Nanobody mutations at the surface of UPF0270 protein Pput_3967

The site on UPF0270 protein Pput_3967 from Pseudomonas putida mixes charged, polar and hydrophobic side chains across helices, strands and loops. A binder must cover the nonpolar parts without stranding polar groups away from water. The effect of each mutation on binding is judged by computation, and the structures too are computed rather than measured.

Target sequence: MLIPYDQLQAETLTRLIEDFVTRDGTDNGDDTPLETRVLRVRQALAKGQAFILFDLESQQCQLLAKHDVPRELLE

Starting nanobody: EVQLVESGGGLVQPGGSLRLSCAASGFTISSYSMSWVRQAPGKGLEWIGRIFPDGDTGYNPSLKSLVTISRDNSKNTLYLQMNSLRAEDTATYYCARWDEYYIGGTVTLRFYWGQGTTVTVSS

Predicted starting complex, target first:
């Protein structure tokens, strides 16, 4: 189930974005400042380029780029 | 124990209006974010909207003009008002308690749902 990003509590959304940009500790040598990476993700969410997917079985949210979202959820 | 019981579903003509109810027990609805979700036949879940503990609401942009969420805290009951119903609004409607957790570097949403109430929009 897709969750509109602006319907999460502000603190929850911020933590989700920060986890996404720092996930696995691997950035492939990208030294872009954290604030800039967070801003890019916020802009992507606002433009419909990224989505928040809720998985019912794990009861966890994932922040995904549009191309990673199952097509049936984008209909 | 947390229990949610939806009611008020039924057959309605296109253009009609319907108000669904969700009676909650085992918790106080004003202490939690509450939401409505629906599932049309053969489709995935679609989030409709939520009401925050302070009474503020948020809606799915595609449904915002058709629905209103409210509650009566003295009856511990959540409502979904639907107007100008169309055939595509035929679905099972679920009331849910929306819990947000941040645990171990991950965000978890836990929904506690009822059994649903079915709305059929047909001539």
């Amino acid at each position: 189930m897709l969750i509109p990003y602006d319907q999460l509590q502000a603190e929850t959304l911020t933590r989700l974005i920060e986890d996404f940009v720092t996930r696995d500790g691997t950035d492939n040598g990208d030294d872009t400042p954290l604030e800039t990476r967070v801003l890019r993700v916020r802009q992507a969410l606002a433009k419909g380029q990224a989505f928040i997917l809720f998985d019912l079985e794990s009861q966890q949210c994932q922040l995904l780029a549009k191309h990673d979202v199952p097509r049936e959820l984008l209909e | 124990e947390v229990q949610l019981v939806e009611s008020g579903g039924g057959l309605v003509q296109p253009g009609g209006s319907l108000r669904l109810s969700c009676a909650a027990s085992g918790f106080t609805i004003s202490s939690y974010s509450m939401s409505w979700v629906r599932q049309a036949p053969g489709k995935g879940l679609e989030w409709i909207g939520r009401i925050f503990p302070d009474g503020d609401t948020g809606y799915n942009p595609s449904l915002k003009s058709l629905v209103t969420i409210s509650r009566d805290n003295s009856k511990n009951t959540l409502y979904l008002q639907m107007n100008s119903l169309r055939a595509e609004d035929t679905a099972t409607y679920y009331c849910a308690r929306w819990d947000e957790y941040y645990i171990g570097g991950t965000v978890t949403l836990r929904f506690y749902w009822g059994q649903g109430t079915t709305v059929t929009v047909s001539s």

Numbering is sequential along each chain, not by an antibody scheme, and residues belong to the binder unless marked as the target's. The starting nanobody, which has no reliably modelled pose, is the first running best.

(1) The binder carrying Ile103Gly is predicted to roughly match the running best in binding the target. With or without this CDR3 side chain, it cannot be placed reliably, and Ile103 stays.

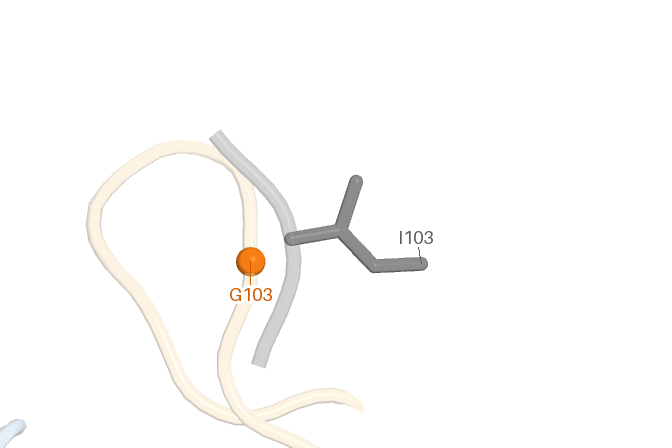
Ile103Gly, with the old side chain gray and the new one orange; target residues, blue in close-ups, are too distant to appear here. In every panel, a dashed line is a polar contact in that particular model; the text follows the consensus of the predictions, so the two can differ.

(2) Ser33Trp/Glu100Pro is computed to stabilize the complex, and a defined pose emerges. Trp33 in CDR1 rests against target Leu8, while Pro100 in CDR3 only grazes target Gln9 and Thr12. The indole may supply a hydrophobic anchor and the proline may stiffen the loop, but their effects cannot be separated. Both are carried forward.

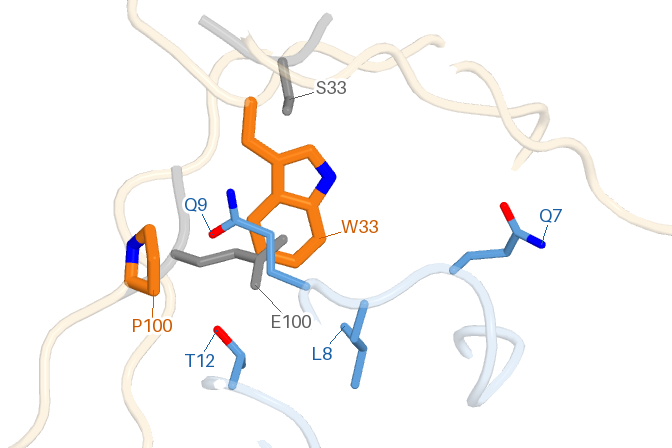
Ser33Trp/Glu100Pro with target Gln7, Leu8, Gln9 and Thr12.

(3) For the Tyr102Glu/Leu109Asn variant, predicted binding deteriorates sharply, and no dependable pose remains. In the running best's CDR3, Tyr102 lies against target Thr12 and Arg15, hydrogen-bonding to the threonine. Leu109 covers target Phe54 and Cys61 and shares a backbone hydrogen bond with target Gln59. The polar replacements plausibly sacrifice nonpolar packing, and neither is kept.

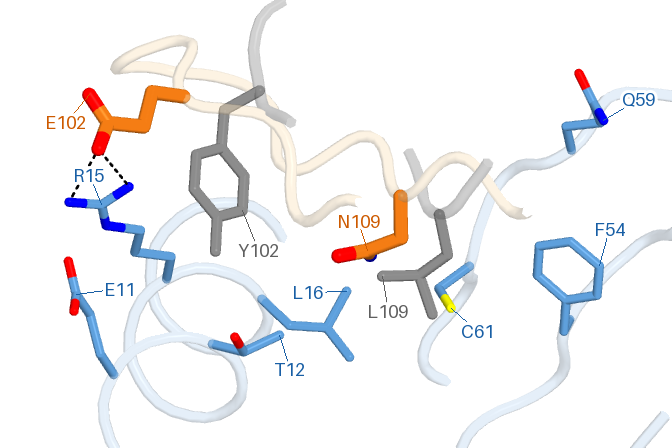
Tyr102Glu/Leu109Asn with target Thr12, Arg15, Phe54, Gln59 and Cys61.

(4) The binder carrying Gly105Tyr/Thr108Ile is predicted to far outperform the running best, and replaces it. In CDR3, Gly105 scarcely reaches target Asp19, whereas Tyr105 lies against target Asp19 and Thr22. Ile108 keeps the threonine's contact with target Gln59 and adds target Gln60. Tyr102 also gains target Glu11, and Val107 gains target Cys61. Broader coverage of helix and strand probably explains the pair's effect.

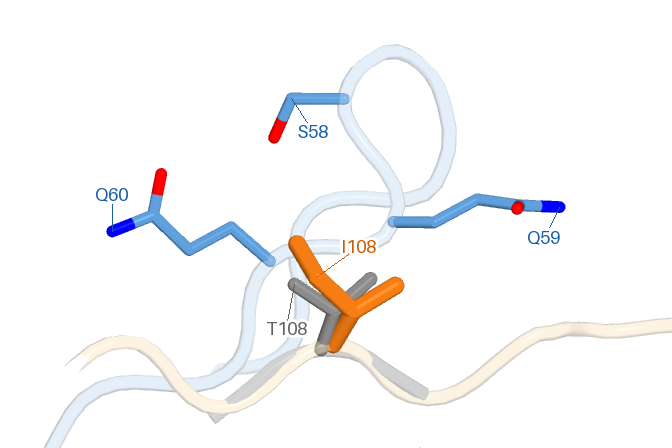
Thr108Ile with target Ser58, Gln59 and Gln60.

(5) Arg110Thr leaves the modelled stability of the complex essentially unchanged. Either CDR3 side chain merely brushes target Gln59, suggesting that the charge contributes little. Arg110 stays.

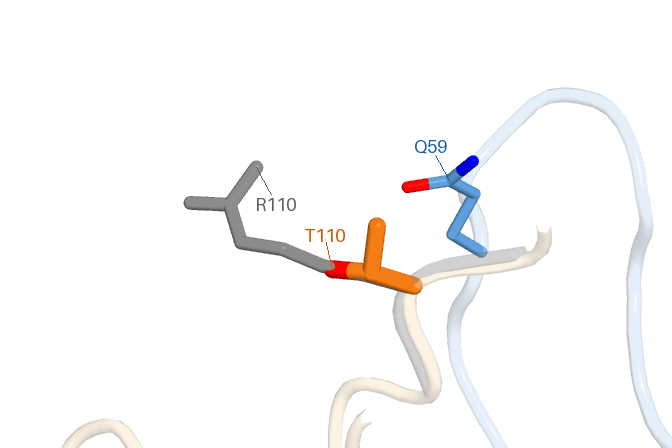
Arg110Thr with target Gln59.

(6) For the Arg50Ser/Pro100Ala variant, binding is expected to deteriorate greatly. The pose becomes uncertain, and the pair is dropped. Arg50 in CDR2 hydrogen-bonds to target Gln7, including its backbone, across a gap that serine is probably too short to span. Pro100 makes little contact, but its loss could also loosen the loop.

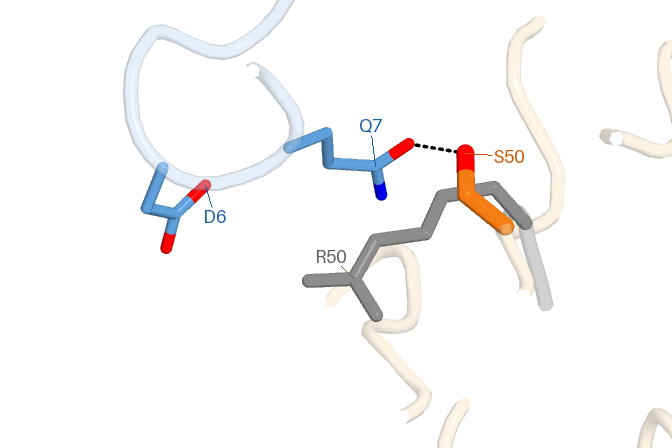
Arg50Ser with target Asp6 and Gln7.

(7) The binder carrying Tyr102Asn/Leu109Tyr is predicted to fall far short of the running best. It has no clear placement and is set aside. Asparagine may be too small to replace the ring against target Glu11, Thr12 and Arg15, while tyrosine may crowd the leucine's place beside target Phe54 and Cys61.

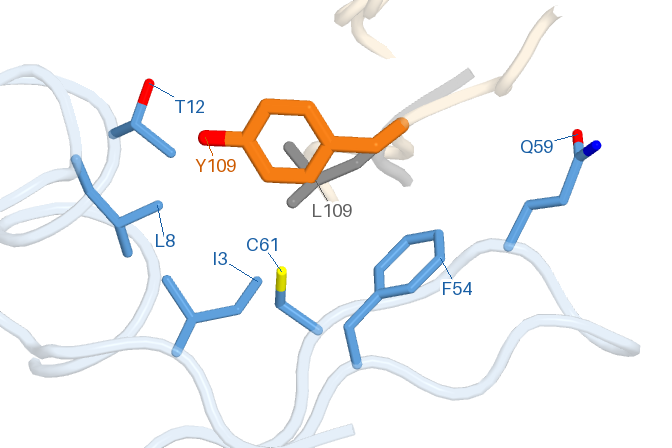
Leu109Tyr with target Ile3, Leu8, Phe54 and Cys61.

(8) Pro100Asn/Tyr102Arg strongly destabilizes the modelled complex and is not kept. Asn100 gains a hydrogen bond to target Thr12, but Arg102 gives up the tyrosine's contacts and brings positive charge close to target Arg15. Tyr105 also loses target Asp19 and Thr22, and Thr106 loses target Gln60, consistent with repulsion shifting CDR3.

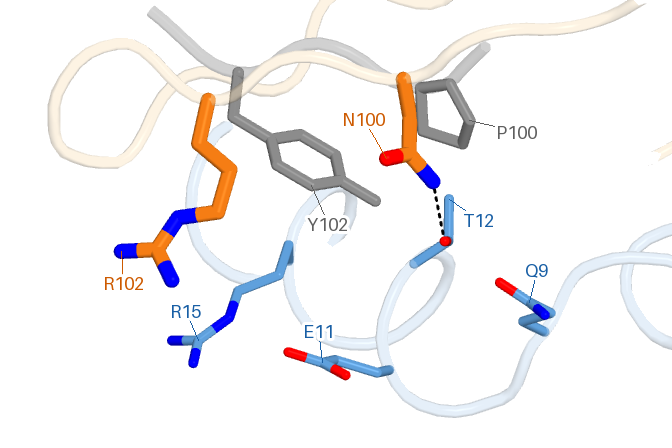
Pro100Asn/Tyr102Arg with target Gln9, Glu11, Thr12 and Arg15.

(9) For the Tyr102Arg variant, predicted binding deteriorates severely, leaving no trustworthy pose. This mutation is therefore damaging by itself, probably because it removes the ring from the target helix and sets a like charge near target Arg15. Tyr102 stays.

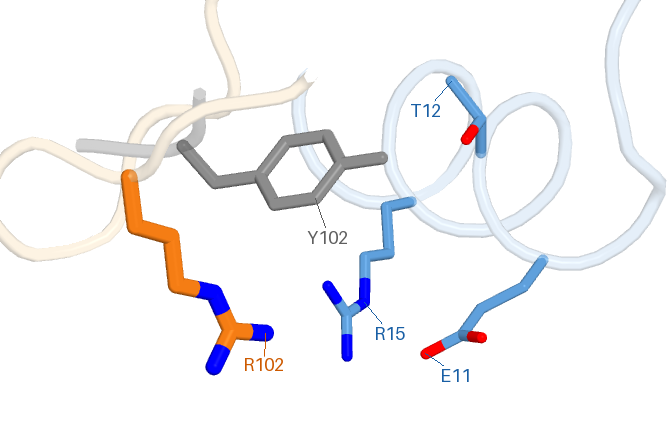
Tyr102Arg with target Glu11, Thr12 and Arg15.

(10) The binder carrying Arg50His/Trp98Tyr is predicted to underperform the running best by a wide margin. Its pose is unresolved, and it is discarded. Histidine may not reproduce the arginine's hydrogen bonds to target Gln7. Trp98 in CDR3 meets target Met1, Ile3 and Phe54, a nonpolar patch that may disfavor a hydroxyl. Either mutation could be responsible.

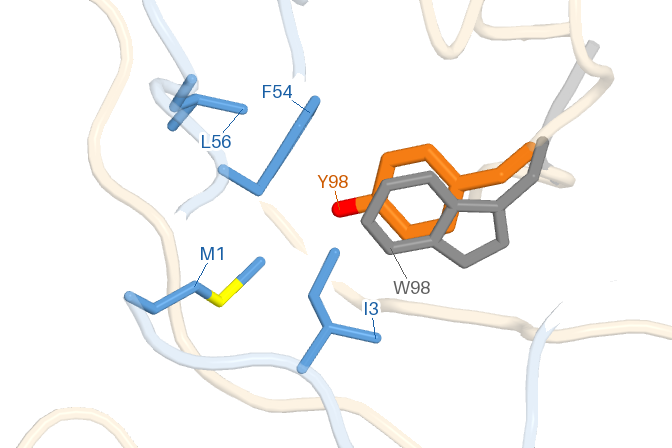
Trp98Tyr with target Met1, Ile3, Phe54 and Leu56.

(11) Tyr102Gln/Leu109Ser is computed to destabilize the complex greatly, and no settled pose is found. Glutamine lacks a flat face for the target helix, and serine offers little to target Phe54 and Cys61, so lost packing is again a likely cause. Neither is retained.

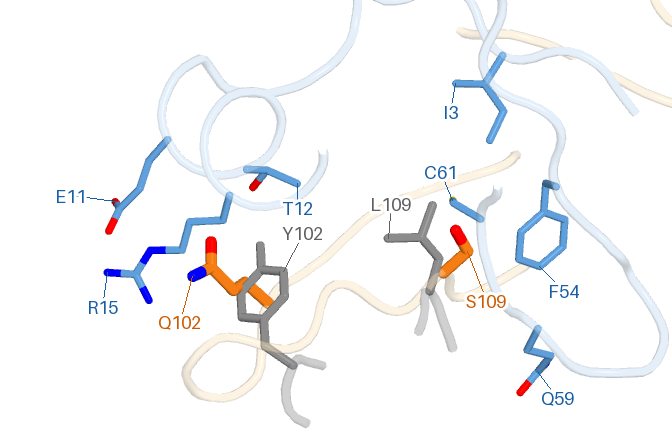
Tyr102Gln/Leu109Ser with target Glu11, Thr12, Arg15, Phe54 and Cys61.

(12) For the Trp98Phe variant, predicted binding improves, making it the running best. Phe98 keeps target Phe54 but gives up target Met1 and Ile3, and Tyr105 loses target Thr22. These contacts do not explain the gain, although a smaller, wholly nonpolar ring may fit more easily.

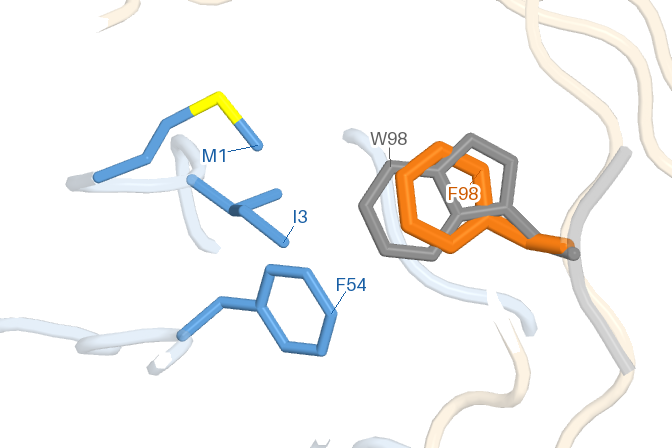
Trp98Phe with target Met1, Ile3 and Phe54.

(13) The binder carrying Phe52His is expected to bind about as well as the running best. Phe52 in CDR2 leans on target Leu8 and Gln9, whereas histidine makes no persistent contact, so this packing appears dispensable. Phe52 stays.

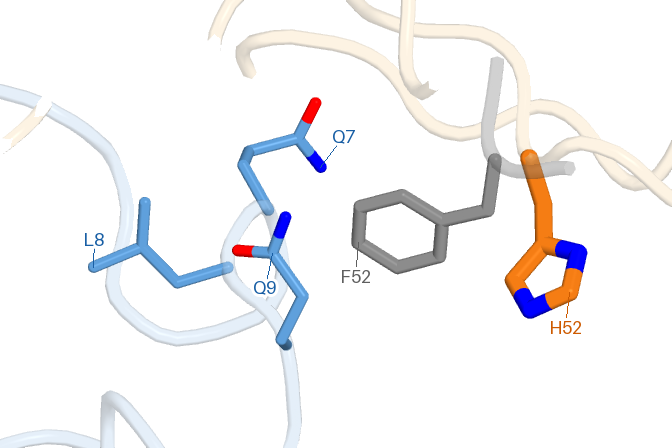
Phe52His with target Gln7, Leu8 and Gln9.

(14) Leu109Val destabilizes the modelled complex and is not kept. Valine preserves the contacts with target Phe54 and Cys61 and the backbone bond to target Gln59. Phe98 gains target Ile3 and Tyr105 regains target Thr22. Framework Trp47 loses its hydrogen bond to target Gln7, while Arg50 gains one but loses its packing there and its bond to the target Asp6 backbone. These mixed changes give no clear cause, though shorter, branched valine may fill the space less well.

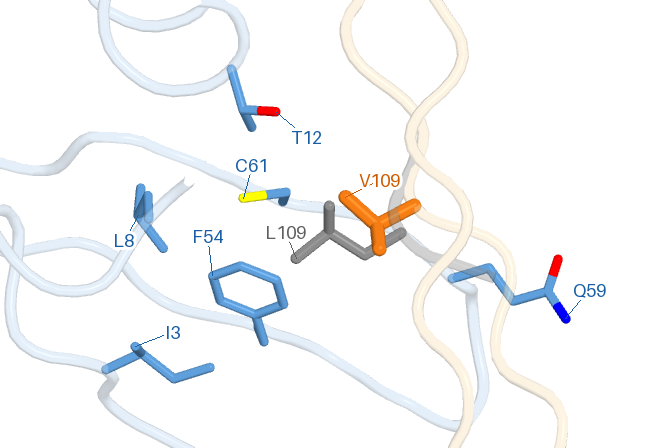
Leu109Val with target Ile3, Leu8, Phe54, Gln59 and Cys61.

(15) For the Ile108Gln variant, predicted binding persists about unchanged. Glutamine keeps the contact with target Gln59 but not target Gln60, suggesting that this position beside polar residues need not be hydrophobic. Ile108 stays.

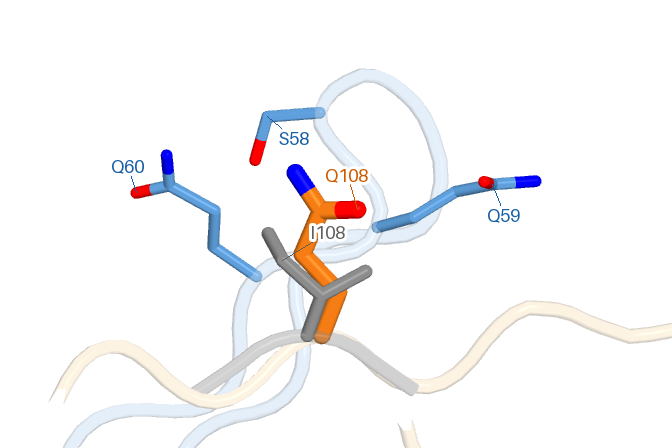
Ile108Gln with target Ser58, Gln59 and Gln60.

(16) The binder carrying Phe111Ile is predicted to roughly match the running best. Phe111 in CDR3 touches target Phe54 and Leu56, and isoleucine reaches only the former. Trp47, Arg50 and Tyr105 change contacts as in design 14, so those shifts alone are unlikely to explain that design's decline. Phe111 stays.

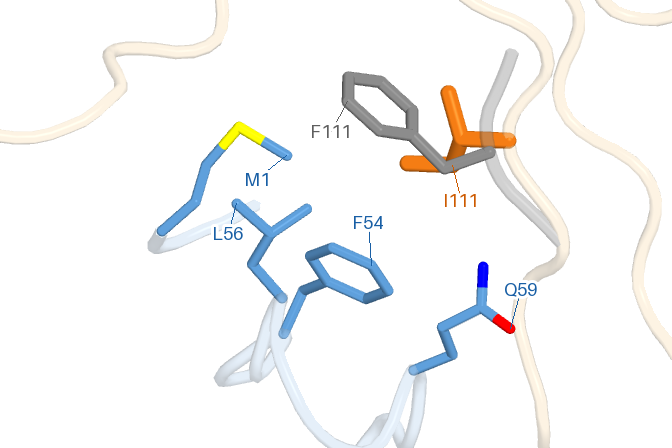
Phe111Ile with target Met1, Phe54, Leu56 and Gln59.

(17) Tyr59Thr/Tyr102Trp leaves the computed stability of the complex about the same and is not adopted. Position 59 in CDR2 bonds to target Gln7 through its own backbone, which threonine preserves. Trp102 still covers target Glu11, Thr12 and Arg15 without the tyrosine's hydrogen bond. Unless the mutations offset each other, the aromatic face seems to matter more than the hydroxyl.

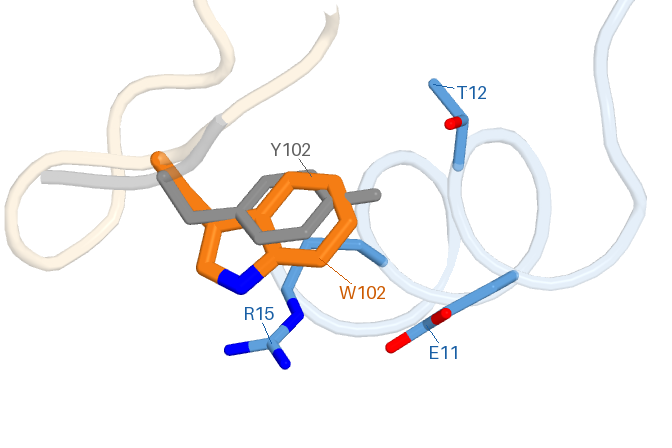
Tyr102Trp with target Glu11, Thr12 and Arg15.

The overall best is design 12, carrying Ser33Trp/Trp98Phe/Glu100Pro/Gly105Tyr/Thr108Ile. Its interface is modelled with confidence, and its predicted binding far exceeds that of the starting nanobody.

Final sequence: EVQLVESGGGLVQPGGSLRLSCAASGFTISSYWMSWVRQAPGKGLEWIGRIFPDGDTGYNPSLKSLVTISRDNSKNTLYLQMNSLRAEDTATYYCARFDPYYIGYTVILRFYWGQGTTVTVSS

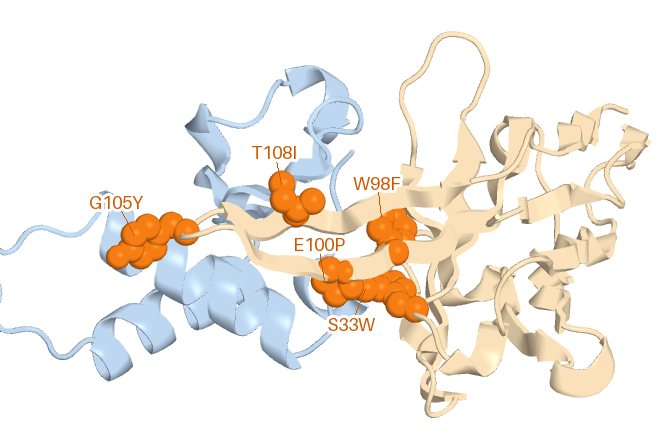
The final complex, with the target pale blue, the binder pale orange and side chains that differ from the start as orange spheres.

The predictions favor a CDR3 that spans the target's helix and strand. On the helix, they favor an aromatic residue at 102, against target Glu11, Thr12 and Arg15. On the strand, Val107 and Leu109 pair their backbones with target Cys61 and Gln59, and leucine is preferred to valine at 109. Beside target Phe54, phenylalanine is preferred to tryptophan at 98. Trp33 with Pro100, and Tyr105 with Ile108, are favored as pairs. Arg50 supplies hydrogen bonds to target Asp6 and Gln7, while framework Val37, Leu45, Trp47 and Trp113 cover the nonpolar surface around target Met1 and Leu56.

Positions 52, 59, 108, 110 and 111 appear to tolerate the substitutions tried. The predictions argue against arginine at 102 and, on the evidence of paired mutations only, against nonaromatic polar residues at 102, polar or bulkier residues at 109, and shorter replacements for Arg50.